# Side-chain swaps in a minibinder for ribosomal protein uL6

The target is the archaeal large ribosomal subunit protein uL6.

Target sequence: MIPEQRLTKTLEIPEGVTVELNESLKVKGPNGEVNKNLNHPTVEIVVEENKVIVKPKKLTKKEKSLINTYVAHIKNMFKGVTEGFTYKLKVCSGHFPMSVSVEGDKLVVKNFLGEKVPRTAKLLPNVKVEVNGDDVVVTGADKEAVGQTAANIEQSTRITNRCKTRFQDGIWITEKAGKVM

Starting minibinder: DEEIIEIIERILRRLFRIEIRLEDELEVMKEDNEDDWDEDDYEIEERIHRRLIIIEILRIILKIILQRLQQ

The predicted pose of the binder on its target:
Amino acid sequence: MIPEQRLTKTLEIPEGVTVELNESLKVKGPNGEVNKNLNHPTVEIVVEENKVIVKPKKLTKKEKSLINTYVAHIKNMFKGVTEGFTYKLKVCSGHFPMSVSVEGDKLVVKNFLGEKVPRTAKLLPNVKVEVNGDDVVVTGADKEAVGQTAANIEQSTRITNRCKTRFQDGIWITEKAGKVM
Amino acid sequence: DEEIIEIIERILRRLFRIEIRLEDELEVMKEDNEDDWDEDDYEIEERIHRRLIIIEILRIILKIILQRLQQ
């Protein structure tokens, strides 16, 4: 059994960031705000003026893992409202040049492999998507929303040909949260 | 059919979310106590890696199924 104080994690609140805990954890900063429900019966979150404390109610390996997960969520909330998160994708066309545009809450791909019906990807709320030539950039304060939007875009050009054509046409993630793929 | 395709797409989205959370948990583990890992930390890391491998295998299988359903 690991002592409670060894499992407890403390996170300093970055300058310019405010944290409120009511029914959910709300984090606000220069780049926006993120709100997450991090309630769990065996993990407690306490917000003080300059720090957030994550502590276990049980001293097991499960809680150790949960605390690490919650610390990751909170760190991502801090980074998101200060720096933001960016995914980058590349439009790769072969024979059939595709046309990629943002239309409302959807990214629309026309002429994918010559198809007459456009492919679409849902864009999550509070996520900015920009298309510049062959570059697609997804940004926002919520890492999971940005990542999911990028994944939706990549999935929209999934291969549908029985020949298992090897590539190349599609919209592919090339950078995840600043890490080049 | 269309209903099965939507179910599979929903599963793929969920797998992506789980993958992000597992990778982030691992990053936190390596930043905070890298030199002070105990046996539990090594077991947690091993479980994360196994789950990431399983997610990748499931993604490949589901994408193959989608490809066949949409021919």

Every structure and every verdict on binding here comes from computation, not measurement.

1. What happens when the starting binder, our first template, takes E25Q, R59Q and Q70L? Predicted binding is reduced. Gln25 still hydrogen-bonds to target Ser65 and Thr69 but lacks the glutamate's charge. Leu70 rests on target Arg158 without the hydrogen bond Gln70 made, and position 59 has no lasting contact either way. Binder Arg47 also loses its bond to target Ser65. The swaps at 25 and 70 are the likelier causes, though their effects cannot be separated.

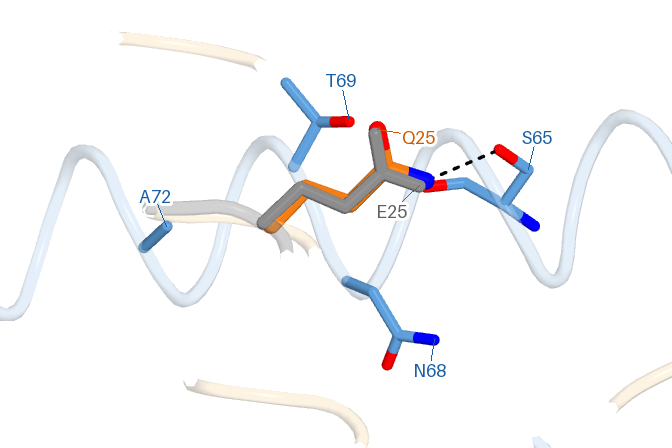
E25Q beside target Ser65, Asn68 and Thr69, with the old side chain gray, the new one orange and target residues blue. Here and below, any dashes link polar atoms that lie close in one sampled model; some don't hold up in repeat predictions, and the text doesn't count them.

2. How does Q70E fare alone? Predicted binding is essentially unchanged, so the template stays. The hydrogen bond to target Arg158 becomes a salt bridge, and contact with target Thr160 survives. Binder Arg47 again lets go of target Ser65, suggesting that this bond matters little.

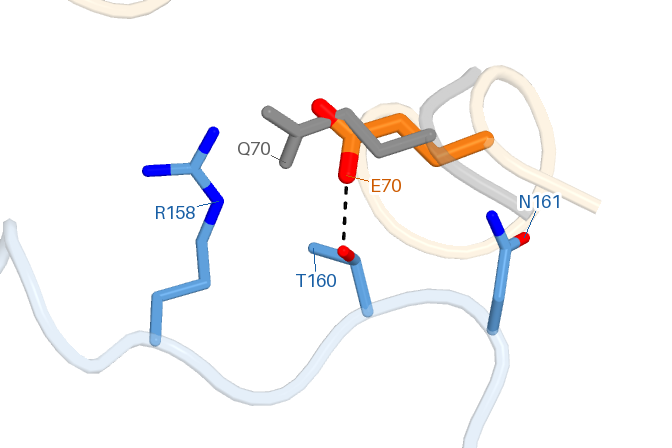
Q70E with target Arg158, Thr160 and Asn161.

3. What does a smaller side chain, F16V, do in the first helix? The modelled interface improves, and this candidate becomes the template. Phe16 lay against target Gly147, Gln148 and Ala151. Valine keeps the latter two, while binder Ile20 gains contact with target Lys143 and Glu144. Removing the bulky ring may let the next turn of the helix settle against the target.

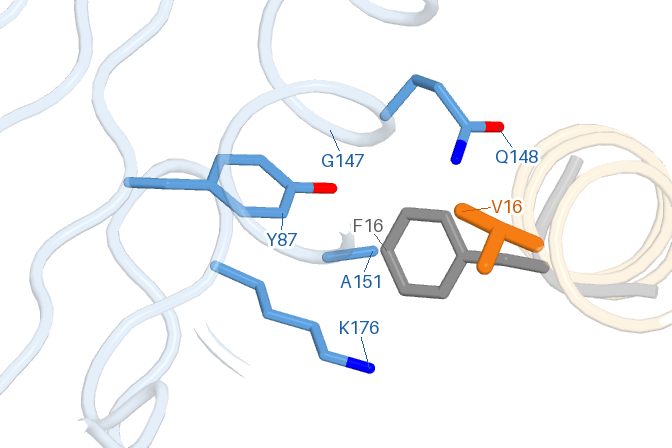
F16V with target Gly147, Gln148 and Ala151.

4. Does reversing a charge with E9K matter? The swap is predicted to be harmless, and is not kept. Glu9 formed a salt bridge with target Arg158, whereas Lys9 finds no stable partner. Binder Gln70 also loses its hydrogen bond to that arginine, so these polar links appear dispensable.

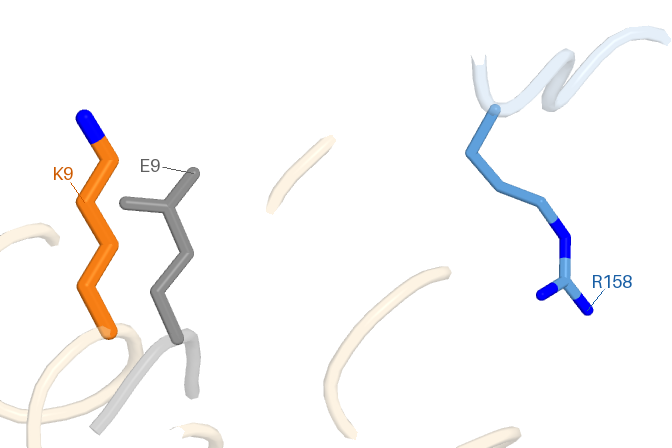
E9K near target Arg158.

5. What about the opposite reversal, R13E? The calculation has no real preference, and the template stands. Like the arginine, Glu13 leans on target Gln148, and it adds a salt bridge to target Lys122. The bridge from binder Glu9 to target Arg158 disappears, as does the contact of binder Ile20 with target Lys143. A new ion pair need not bring a net gain.

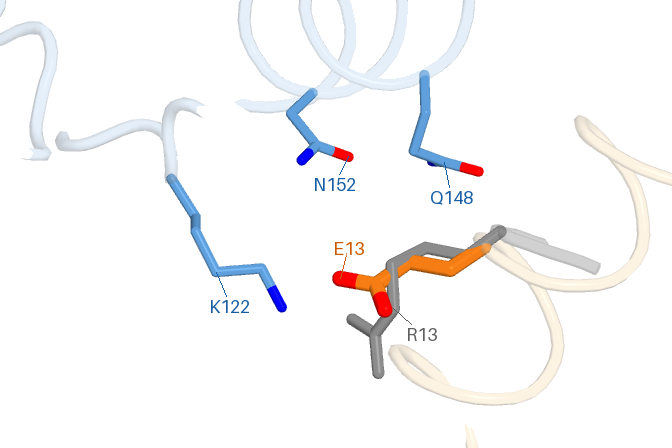
R13E with target Lys122, Gln148 and Asn152.

6. How do R13K, R21Q and E25Q work together? They are predicted to impair binding and are dropped. Lys13 keeps the contact with target Gln148. Gln21 stays against target His73 but gives up the salt bridge to target Glu144, while Gln25 retains hydrogen bonds to target Ser65 and Thr69. Since candidate 1 also carries E25Q, suspicion falls on the lost negative charge near the target's lysine-rich helix, though neither candidate isolates it.

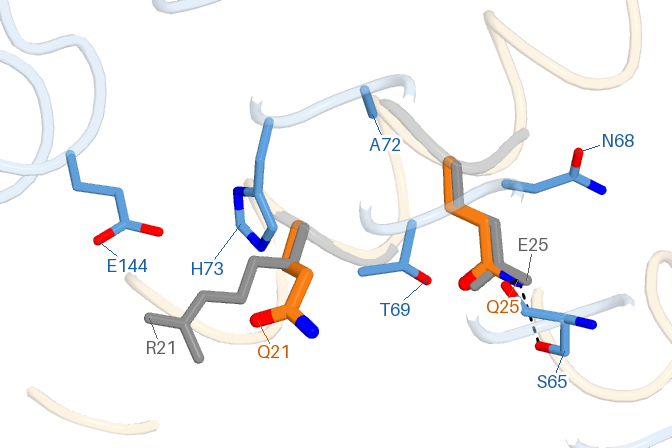
E25Q and R21Q with target Ser65, Thr69, His73 and Glu144.

7. What comes of E9W, E27D and D41W? The modelled interface deteriorates sharply, and none is kept. Trp9 trades the bridge to target Arg158 for contact with target Gln155, and Asp27 preserves a bridge to target Lys179. Trp41 abandons the bridge to target Lys64 and lies on target Asn68, which loses its contacts with binder Glu25 and Val28. Position 41 is a plausible culprit, with a charge pair gone and a large ring apparently crowding its neighbors.

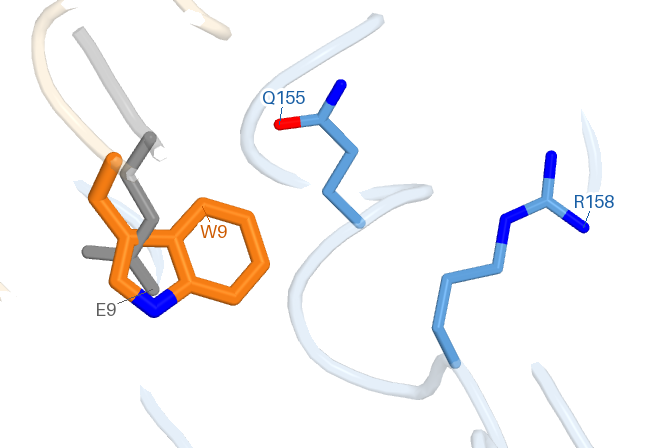
E9W with target Gln155 and Arg158.

8. Where do R17L, R21T and K63Q lead? Predicted binding is improved, and all three enter the template. Arg17 only grazed the target, whereas Leu17 sits against target Glu144. Thr21 keeps the contact with target His73 without the arginine's bridge to target Glu144, so that bridge seems optional. Gln63 turns a glancing contact with target Gln155 into packing and a hydrogen bond. Shorter, neutral side chains may fit this surface more snugly, but no single swap can take the credit.

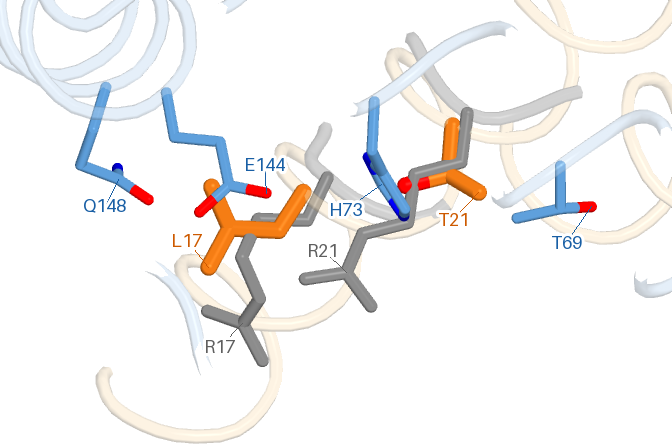
R21T and R17L with target His73, Glu144 and Gln148.

9. Does D36Y, in the binder's loop, make a difference? Predicted binding stays about level, and Asp36 remains. Neither side chain holds on to the target, which probably explains the tolerance.

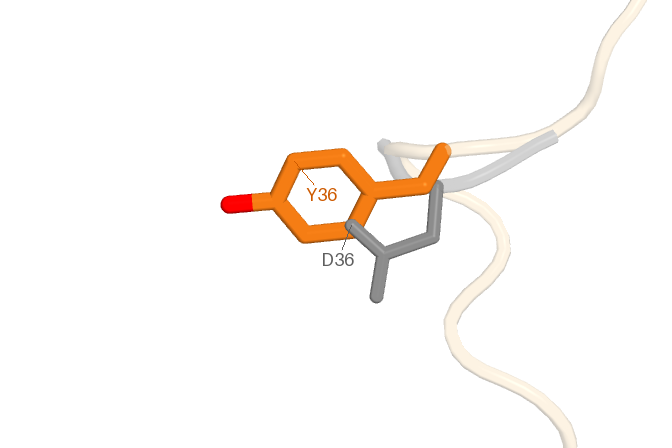
D36Y, with no target residue close enough to draw.

10. How does the second helix respond to Q67F? The calculation rates it about equal to the template, which is retained. Both side chains rest on target Thr160, but phenylalanine cannot make the glutamine's hydrogen bond to the backbone of target Ile159. Either that bond is worth little or the ring's packing makes up for it.

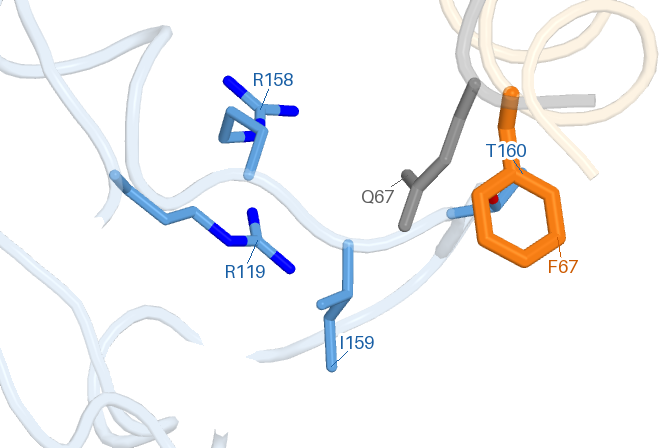
Q67F with target Arg158, Ile159 and Thr160.

11. What follows from D24L, I44D and Q67T? This candidate is strongly disfavored by the calculation and is set aside. Leu24 touches target Asn76 but loses both the hydrogen bond to it and the salt bridge to target Lys143. Ile44 nestled among target Lys61, Lys64 and Ser65, and Asp44 keeps none of those contacts. Lysines offer hydrocarbon stems as well as charged tips, which may be why a nonpolar residue fits there. Thr67 retains contact with target Thr160 at an already tolerant position, pointing to the other two swaps.

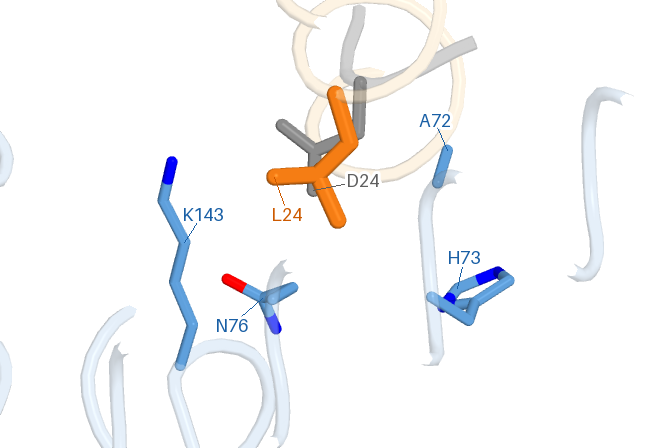
D24L with target His73, Asn76 and Lys143.

12. What is the effect of D32R, D38E and I44L? The trio is predicted to be harmful, so the template holds. Asp32 paired with target Lys9, while Arg32 puts positive charge near both that residue and target Lys64. Glu38, though still acidic, loses the aspartate's bridge to target Lys64. Leu44 touches target Ser65 but no longer the neighboring lysines. Repulsion, lost bridges and thinner packing could all contribute.

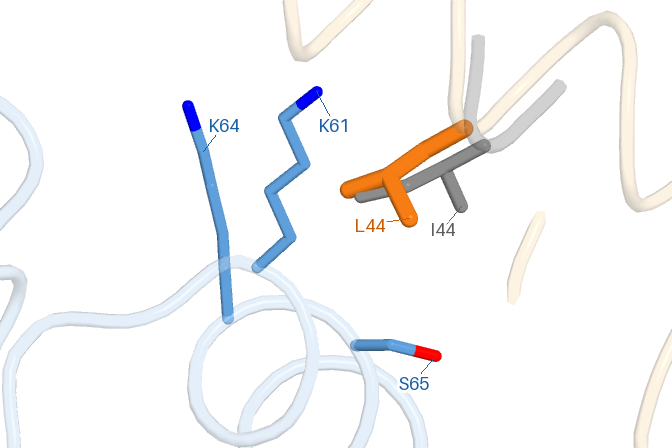
I44L with target Lys61, Lys64 and Ser65.

13. How does a candidate with R13S, L17F and D24E compare? Predicted binding is greatly reduced, and the swaps are discarded. Ser13 hydrogen-bonds to target Gln148, and Phe17 lies on target Glu144 as leucine did. Glu24 keeps the bond to target Asn76 and adds one to target His73, but its charge now sits near target Glu144 instead of pairing with target Lys143. One extra methylene may be enough to misplace the acid, although the other swaps could share the blame.

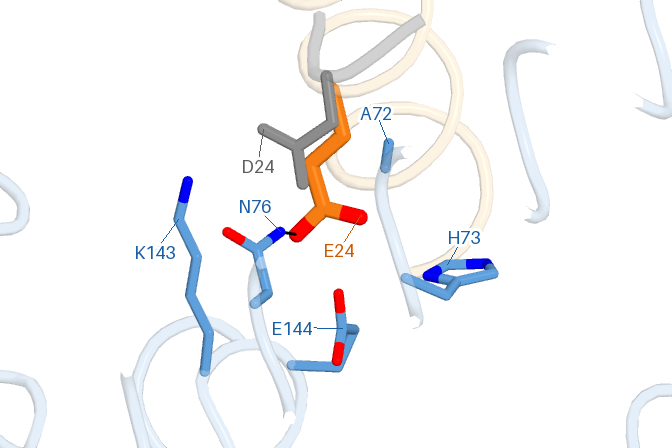
D24E with target His73, Asn76, Lys143 and Glu144.

14. What if E9K and R13E are combined with I20M? The set is predicted to be neutral and is not adopted. Position 9 has no regular partner before or after, and Glu13 again reaches target Lys122. Met20 covers target Lys143 and Gly147 just as isoleucine did, suggesting that either nonpolar side chain can serve.

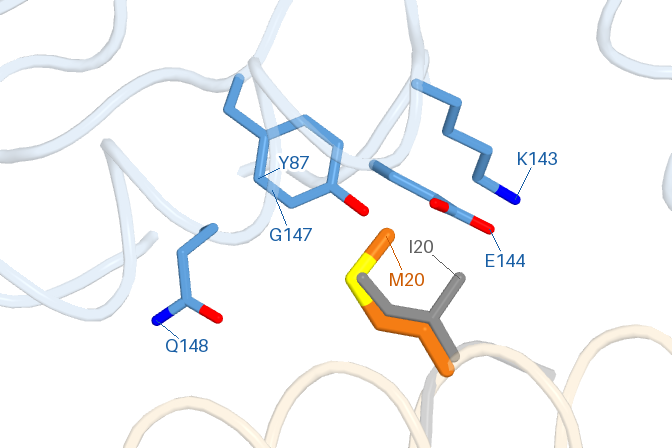
I20M with target Tyr87, Lys143 and Gly147.

15. What does D41R do by itself? It is predicted to impair binding severely, so Asp41 stays. The salt bridge to target Lys64 vanishes, Arg41 finds no lasting replacement, and binder Ile44 slips off target Ser65. This single swap argues that the acid at 41 is important, consistent with candidate 7, where tryptophan removes the same bridge.

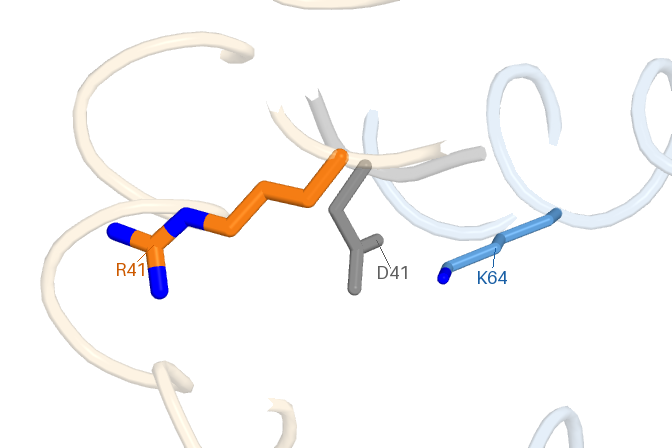
D41R near target Lys64.

16. How do I20H, E23L and E25Y play out? The calculation heavily disfavors them, and the template is unaltered. Previously, Ile20 lay on target Lys143 and Gly147, Glu23 brushed target Lys176, and Glu25 hydrogen-bonded to target Ser65 and Thr69. The new binder cannot be placed reliably on the target, so there are no new contacts to explain the result.

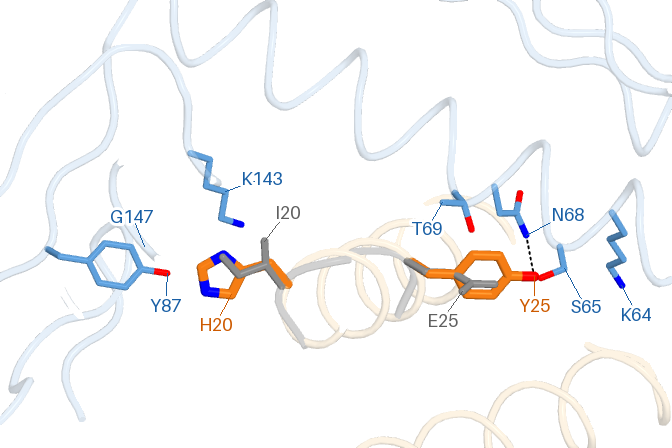
E25Y and I20H with target Ser65, Thr69, Lys143 and Gly147.

17. Does E56S change anything? Predicted binding is much the same, and the swap is not carried forward. Neither glutamate nor serine engages the target consistently here, so there is presumably little to gain or lose.

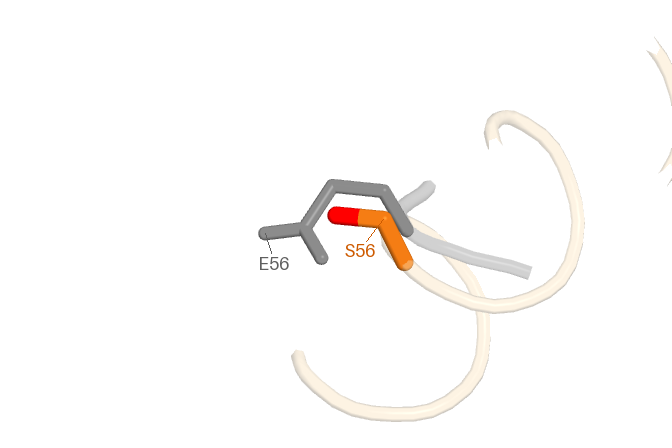
E56S, with no target residue near enough to show.

The best design overall is candidate 8, which carries F16V, R17L, R21T and K63Q. Its modelled interface is confidently placed and greatly improved over the start.

Final sequence: DEEIIEIIERILRRLVLIEITLEDELEVMKEDNEDDWDEDDYEIEERIHRRLIIIEILRIILQIILQRLQQ

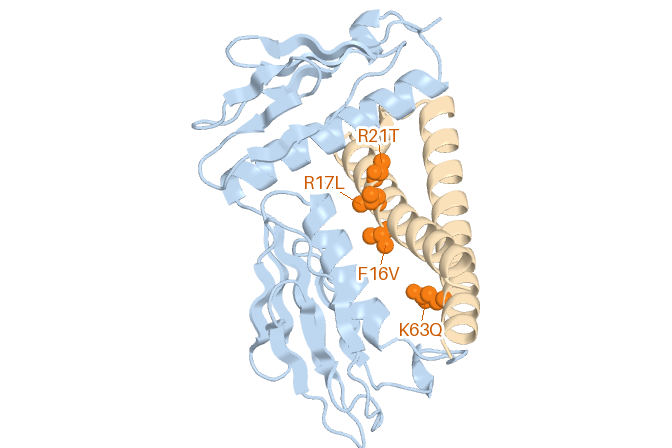
The final complex, with the target pale blue, the binder pale orange and the side chains that differ from the start as orange spheres.

The predictions favor a binder that meets this target's lysines with well-placed acids. The clearest case is binder Asp41 opposite target Lys64. Combined swaps also support aspartates at binder positions 24, 32 and 38, facing target Lys143, Lys9 and Lys64 respectively, and binder Glu25 beside target Ser65 and Thr69.

For packing, the calculation prefers valine to phenylalanine at binder position 16, against target Gln148 and Ala151. It accepts isoleucine or methionine at 20 and appears to prefer isoleucine at 44. Binder Leu17, Thr21 and Gln63 are favored as a group, against target Glu144, His73 and Gln155. Binder positions 9, 13, 36, 56, 67 and 70 each tolerate the single swap tried there.

The predictions argue most directly against a positive charge at binder position 41. With less certainty, because the swaps come in groups, they also discourage arginine at 32, bulky rings at 25 or 41, an acid at 44, and lengthening Asp24 or Asp38 to glutamate. On this surface, an acid's reach seems to matter along with its charge.